# Fitting a minibinder to a viral histone-like protein

The chosen site on this viral histone-like protein posed a chemical problem: exposed strands offered backbone groups in need of hydrogen bonds, while greasy and charged side chains lay close together. One 88-residue minibinder had to accommodate them all. Every structure and binding outcome here was computed, not measured.

Target: MNSLVKREVNIAITPHIELIKQLLIDSLEVVKHRASTSKASHYHFLRDNAIYYRVMRATGHTAALKQIVSNDFYSKTGIEVLALYDKEQRMFKDFPTIDDRNNVITKYDFSNKHHIISNRNIRILIITDEIGTSRVEETWNMIAHNIERLFTVELVVFLG

Starting binder: GDRSYQYLARDVDDGRRYIMDLDFRDGRATITLYDEDDPDPDNPFLEVSFPVPPGRRVELEFDDDAVSVVADDPNGRRLLFRILSDSR

This is the structural model for those sequences.
């Protein structure tokens, strides 16, 4: 008997680009405050404070991602974002020109081409919906193995 | 401390119904939608989890067309996440 009605509400589930963007900005502020008093390792801090945004249906995640990794977002917020894809095929489909790919990278290139991010102040790492939430533990293991290269990262976000 | 709320939610766009859980625990907010007709706790339709500010209050705000998770901070009230309001 789990359908006792306490209150019926109306919702709209369509993700909105501005809502996702604002959630990231606000969460970054929250985690900055927590970091100032945290005794956790960097890896555990990132893991304990990650955002998980999972929806069964394809929604506006790609459109939101494109705005979040854009030069316009960076110039307005000062927040540099890096997004991880699993495979080049989906990444090239979503970002068809090389000029659009400054803030996206595959897991393979991330692990094997260290120079790509070595002089950057990446504050948010996004795990794209292509990787999905079914591979959350695998992804955290990858983050753990690379944690020293991610020393500037303050927030990890799983879009899925 | 910890707070949990449960609602019956209807998507205004396609009429689908969900069981909506709101959970505030350990400095995190989690919002979960389960299909009302075939709820599967391992496979929710939507799950969003994020850190909430360390401020004194995180509240639910009910408007005519939205349910909002808001926080008070020194710069005023801040919208953290928005869900449409209940039917009346």
């Amino acid at each position: 008997m789990n359908s006792l009605v306490k209150r019926e509400v109306n919702i709209a589930i369509t993700p909105h680009i501005e809502l996702i963007k604002q959630l990231l900005i606000d969460s970054l502020e929250v985690v900055k405050h927590r970091a100032s008093t945290s005794k956790a390792s960097h890896y555990h801090f990132l893991r304990d404070n990650a955002i998980y945004y999972r929806v069964m249906r394809a929604t506006g995640h790609t459109a939101a991602l494109k705005q979040i990794v854009s030069n316009d977002f960076y110039s307005k917020t000062g927040i540099e974002v890096l997004a991880l894809y699993d495979k080049e095929q989906r990444m090239f489909k979503d970002f068809p020109t090389i000029d659009d790919r400054n803030n996206v990278i595959t897991k393979y290139d991330f692990s094997n081409k260290h120079h790509i991010i070595s002089n950057r102040n990446i504050r948010i790492l996004i795990i794209t919906d292509e990787i999905g939430t079914s591979r959350v533990e695998e992804t955290w293991n990858m983050i753990a193995h690379n944690i020293e290269r991610l020393f500037t990262v303050e927030l990890v976000v799983f879009l899925g | 401390g910890d707070r949990s709320y449960q609602y019956l939610a209807r998507d205004v766009d396609d009429g689908r119904r969900y069981i909506m859980d709101l959970d505030f625990r350990d400095g995190r907010a989690t919002i979960t939608l389960y299909d009302e007709d075939d709820p599967d706790p391992d496979n929710p339709f939507l799950e969003v989890s994020f850190p909430v500010p360390p401020g004194r209050r995180v509240e639910l705000e009910f408007d005519d067309d939205a349910v909002s998770v808001v926080a008070d901070d020194p710069n005023g009230r801040r919208l953290l996440f928005r869900i449409l309001s209940d039917s009346r």

The binder's first strand paired with target Val9 and Ile11, and its fourth with target Tyr52, Arg54 and Met56. Each trial edited the baseline, meaning the best binder so far.

## Trial 1

We begin with arginine 78 to glutamate and aspartate 86 to proline. The arginine had salt-bridged target Glu29; the aspartate had grazed target Arg7, Glu8 and Asn10. The variant was predicted to be the weaker binder. Both replacements made only glancing contacts, and reversing the charge probably cost the bridge.

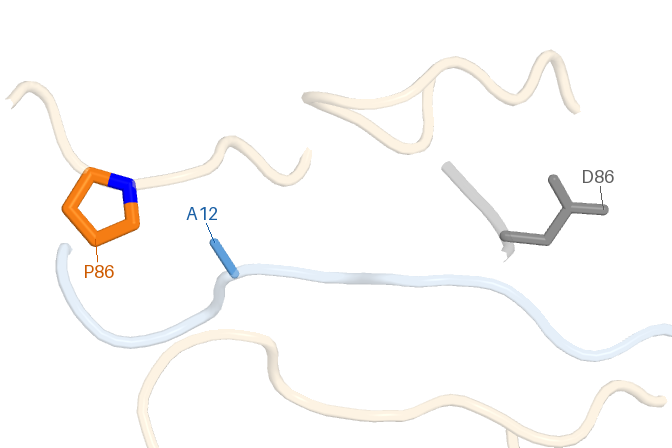
Aspartate 86 to proline near target Ala12, old binder overlaid on the new pose, with the old side chain gray, the new orange and target residues blue. Dashes in these pictures mark polar contacts in a single prediction; only those that persist from model to model count as bonds in the text.

## Trial 2

Next came valine 52 to isoleucine and isoleucine 83 to leucine. Their backbone and side chain, respectively, had contacted target Arg34 and Ile11. According to the prediction, the binder held the target better, and both edits were kept. Those contacts persisted, while binder Asp64 and Ala66 gained hydrogen bonds to target Asn10, suggesting a closer fit.

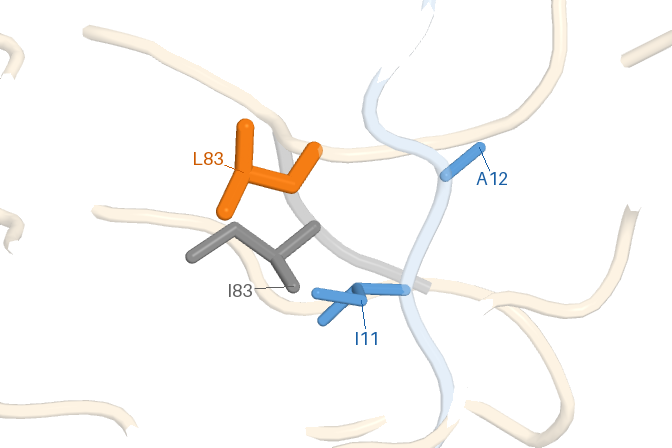
Isoleucine 83 to leucine, with target Ile11 and Ala12.

## Trial 3

Tyrosine 7 to isoleucine accompanied leucine 33 to isoleucine. The tyrosine had rested on target Arg7 and Val9, the leucine on target Ile11 and Ile13. The variant showed far poorer predicted binding. Binder Ile7 only brushed the target, and binder Ile33 lost Ile11. Shape apparently mattered as well as greasiness.

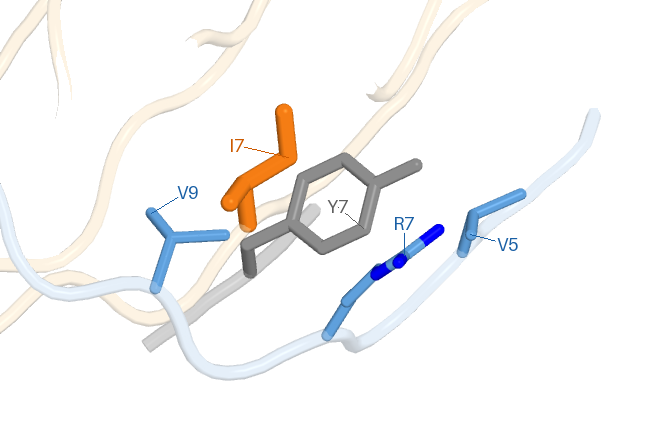
Tyrosine 7 to isoleucine, with target Val5, Arg7 and Val9.

## Trial 4

Leucine 46 to methionine and leucine 83 to glutamine altered residues lying against target Val55 and Ile11, respectively. Against the baseline, the prediction was weaker. The methionine kept its contact, but the glutamine held none, probably because a polar amide suited that hydrocarbon patch poorly.

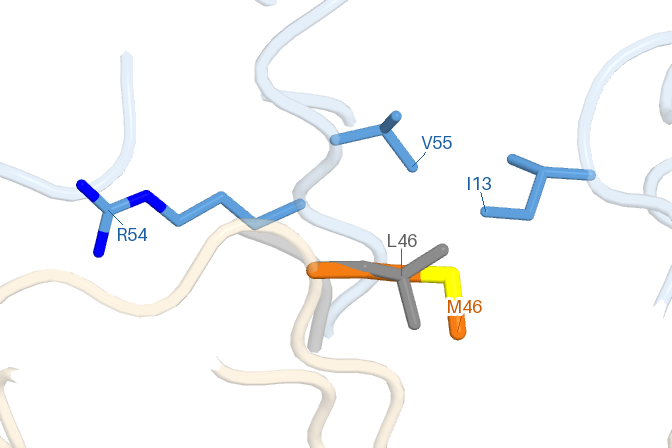
Leucine 46 to methionine, with target Ile13, Arg54 and Val55.

## Trial 5

Leucine 80 to phenylalanine enlarged a residue that had skimmed target Leu23. The bottom line was poorer predicted binding. The ring only grazed target Asp26, and binder Ala66 and Val67 lost contacts with target Asn10 and Ile11. Its bulk may have displaced neighboring strands.

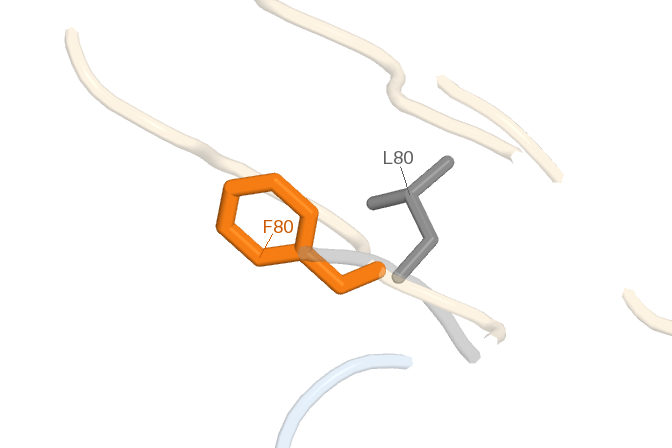
Leucine 80 to phenylalanine, with no target residue close enough to draw.

## Trial 6

Valine 48 to alanine and serine 49 to aspartate changed the fourth strand, where it met target Tyr53 and Tyr52. This variant was modelled as the weaker binder. Backbone pairing survived, but the aspartate no longer packed against target Tyr52, and alanine presumably covered less of Tyr53.

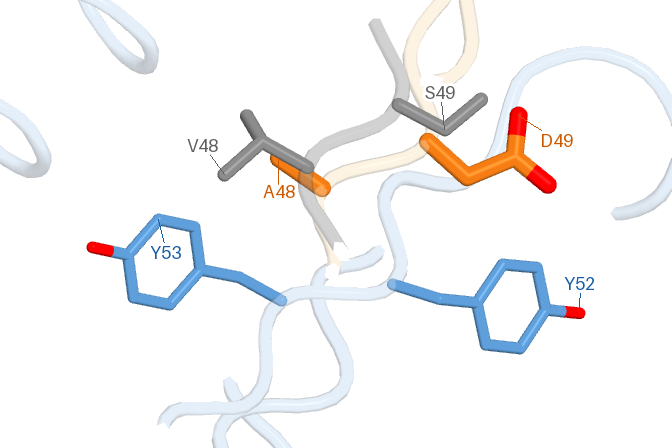
Valine 48 to alanine and serine 49 to aspartate, with target Tyr52 and Tyr53.

## Trial 7

Then came phenylalanine 81 to methionine and aspartate 86 to glutamate. The ring had leaned on target Leu23 and Tyr53, the aspartate on target His16. The prediction made the binder worse at holding the target. Neither replacement found a steady partner; flexible methionine may have substituted poorly for a broad ring.

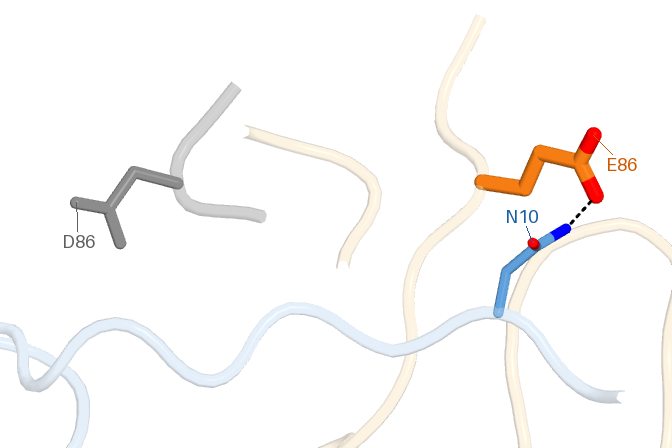
Aspartate 86 to glutamate near target Asn10, old binder overlaid on the new pose.

## Trial 8

Arginine 3 to glutamine changed a residue without a steady target contact. The variant showed essentially unchanged predicted binding and was not kept. Glutamine found no partner either, so this charge seemed dispensable.

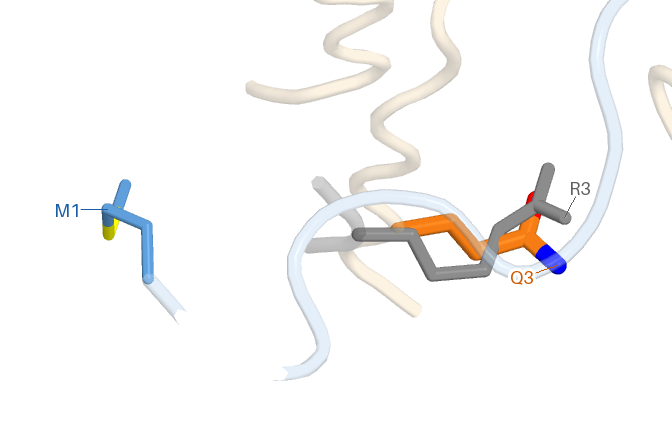
Arginine 3 to glutamine, with target Met1.

## Trial 9

Arginine 17 to isoleucine came with methionine 20 to isoleucine. The arginine had salt-bridged target Glu8; the methionine had brushed target Val9 and Ile11. Compared with the baseline, computed binding was weaker. The bridge vanished, and binder Tyr7, Leu33 and Val67 lost packing on that target strand, so either charge or fit could have been responsible.

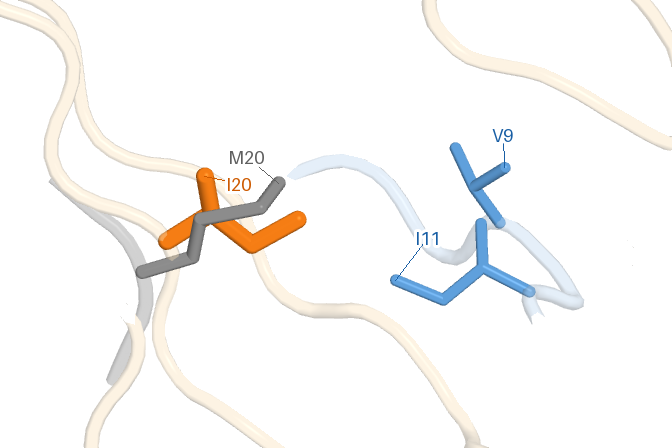
Methionine 20 to isoleucine, with target Val9 and Ile11.

## Trial 10

Phenylalanine 62 to tyrosine joined aspartate 64 to arginine. The ring had covered target Arg7 and Val9, and position 64 had hydrogen-bonded to target Asn10. The upshot was poorer predicted binding. Tyrosine lost Val9, and arginine made no lasting contact. An added hydroxyl and a long cation may both have fitted badly.

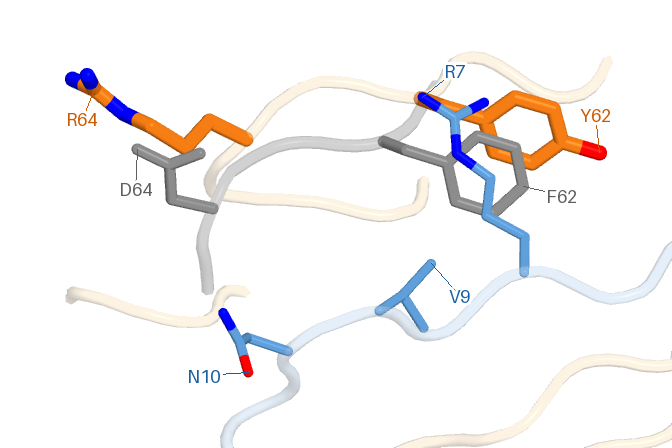
Phenylalanine 62 to tyrosine and aspartate 64 to arginine, with target Arg7, Val9 and Asn10.

## Trial 11

Leucine 33 to phenylalanine was paired with alanine 66 to glycine. The leucine had contacted target Ile11 and Ile13; the alanine's backbone had paired with target Asn10. The result was predicted to be a much weaker binder. The ring retained both contacts, but glycine lost the pairing. Added flexibility or crowding could explain it.

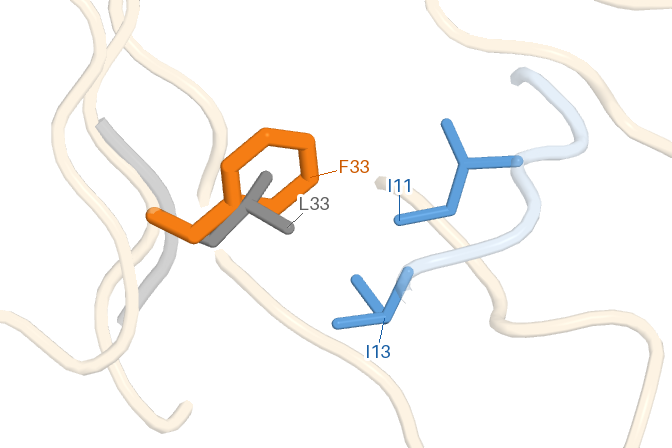
Leucine 33 to phenylalanine, with target Ile11 and Ile13.

## Trial 12

Phenylalanine 45 to tyrosine modified a ring nestled against target Ile13, Met56 and Arg57. By prediction, the binder held the target no better or worse, and the baseline stayed. Every contact at this position remained, including the backbone bond to Met56, suggesting room for a hydroxyl.

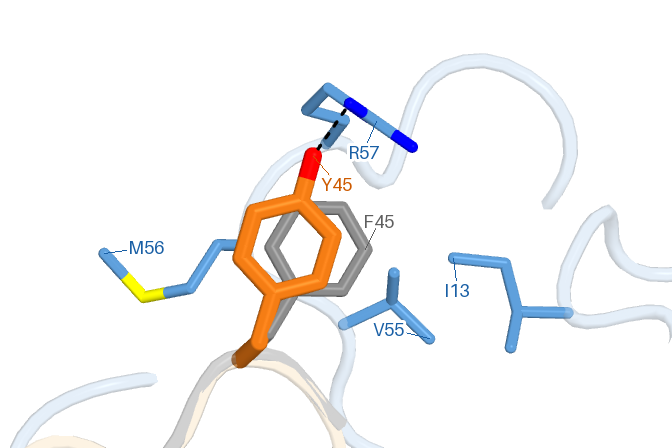
Phenylalanine 45 to tyrosine, with target Ile13, Val55, Met56 and Arg57.

## Trial 13

Arginine 28 to aspartate came with arginine 82 to lysine. The first had hydrogen-bonded to the backbone of target Asp48 and Ala50; the second had grazed target Leu19. The variant showed far poorer modelled binding. Lysine still grazed Leu19, while aspartate salt-bridged target Arg34. That bridge apparently could not replace arginine's hydrogen bonds, which a carboxylate cannot donate.

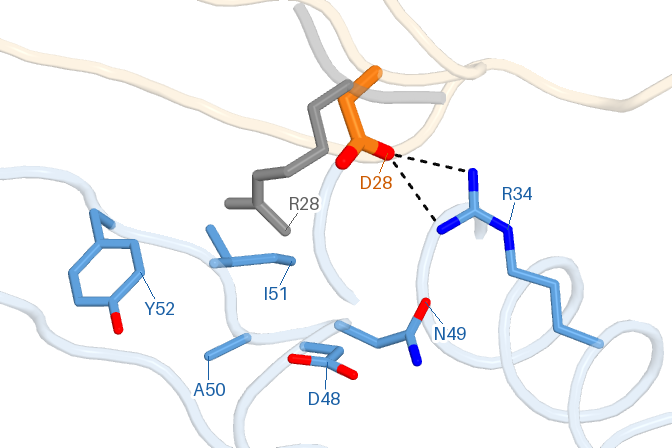
Arginine 28 to aspartate, with target Arg34 and Asp48 through Tyr52.

## Trial 14

Aspartate 11 to asparagine accompanied phenylalanine 81 to asparagine. The aspartate had touched target Ile13 and salt-bridged target Arg57; the ring had met target Leu23 and Tyr53. Against the baseline, the prediction was far weaker. Binder Asn11 traded the bridge for a hydrogen bond to Ile13's backbone, and binder Asn81 lost both partners. As in trial 7, removing the ring was a plausible cost.

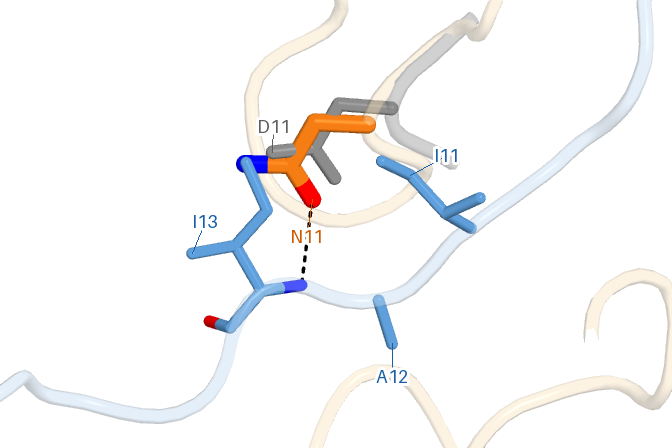
Aspartate 11 to asparagine near target Ile11, Ala12 and Ile13, old binder overlaid on the new pose.

## Trial 15

Aspartate 65 to tyrosine changed a loop residue that had skimmed target Asn10 and Ile11. In short, predicted binding was about the same, and the edit was dropped. Tyrosine merely brushed Asn10, probably burying little surface.

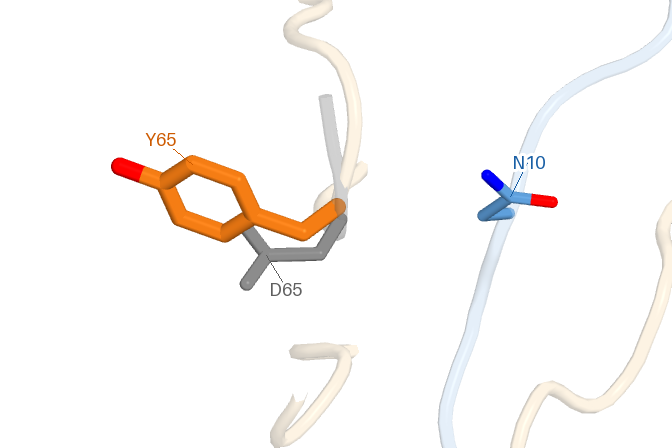
Aspartate 65 to tyrosine, with target Asn10.

## Trial 16

Aspartate 13 to glutamate joined proline 53 to arginine. The aspartate had grazed target Ala12 and Thr14; the proline had rested on target Val30. The variant was computed to be the weaker binder. Glutamate made no steady contact. Arginine kept Val30, but binder Pro54 lost target His33, perhaps because the loop loosened.

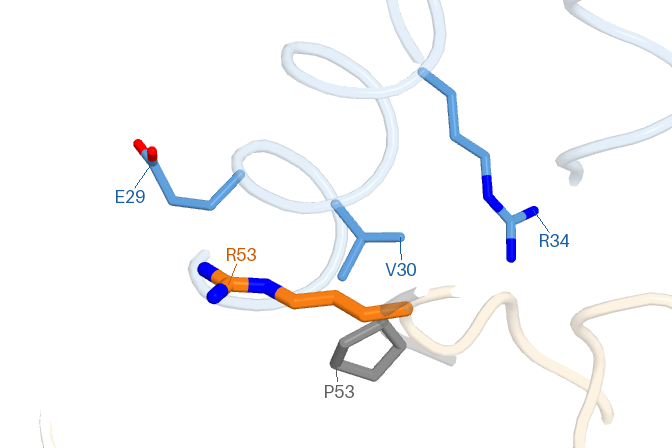
Proline 53 to arginine, with target Glu29, Val30 and Arg34.

## Trial 17

Proline 54 to leucine came with arginine 82 to alanine. The proline had lain against target His33; the arginine had brushed target Leu19. According to the prediction, the binder held the target better, and both edits entered the baseline. The new leucine packed on target Arg34, and alanine still brushed Leu19, which binder Leu84 now reached. Either change may have improved the packing.

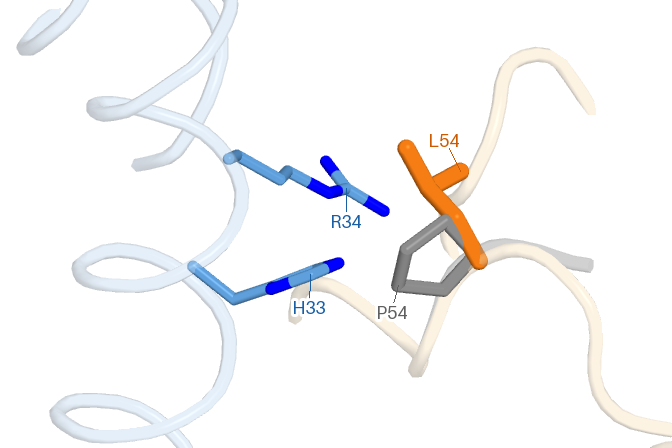
Proline 54 to leucine, with target His33 and Arg34.

## Trial 18

Leucine 84 to glycine removed a side chain lying against target His16 and Leu19. The variant showed better predicted binding and became the baseline. Glycine formed a backbone hydrogen bond with target Ala12. Its small size and flexibility probably let the main chains pair, outweighing the lost packing.

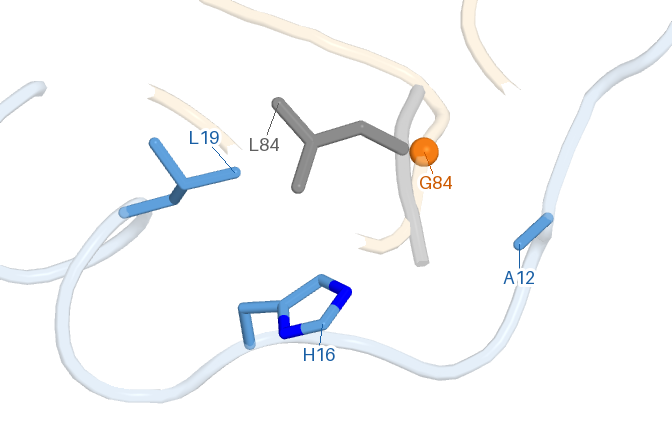
Leucine 84 to glycine, with target Ala12, His16 and Leu19.

## What the target wants

The best design carried Ile52, Leu54, Ala82, Leu83 and Gly84. It was predicted to bind far better than the start, with a confidently modelled interface.

Final binder: GDRSYQYLARDVDDGRRYIMDLDFRDGRATITLYDEDDPDPDNPFLEVSFPIPLGRRVELEFDDDAVSVVADDPNGRRLLFALGSDSR

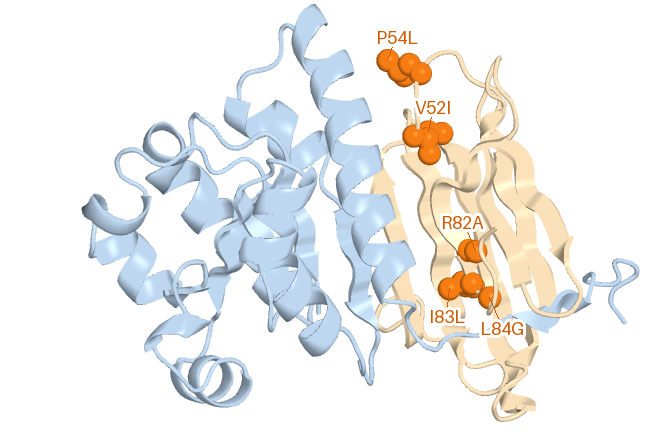
The final complex, target pale blue and binder pale orange, with changed side chains as orange spheres.

The predictions favored backbone pairing along both target strands: binder positions 8, 10, 12, 66, 83 and 84 with target Arg7 through Ala12, and 45, 47 and 49 with target Tyr52 through Met56. Glycine suited position 84.

Among binder side chains, they favored leucines 33 and 83 against target Ile11, aromatics at 7 and 62 against target Val9, Phe81 against target Leu23 and Tyr53, and either phenylalanine or tyrosine at 45. Arg28 supplied hydrogen bonds, while Arg17 and Arg78 met target acids.

They disfavored polar replacements on hydrophobic patches, charge reversals at 28 and 78, and extra bulk at 80. Most of these preferences came from paired edits, so individual contributions remained inferences.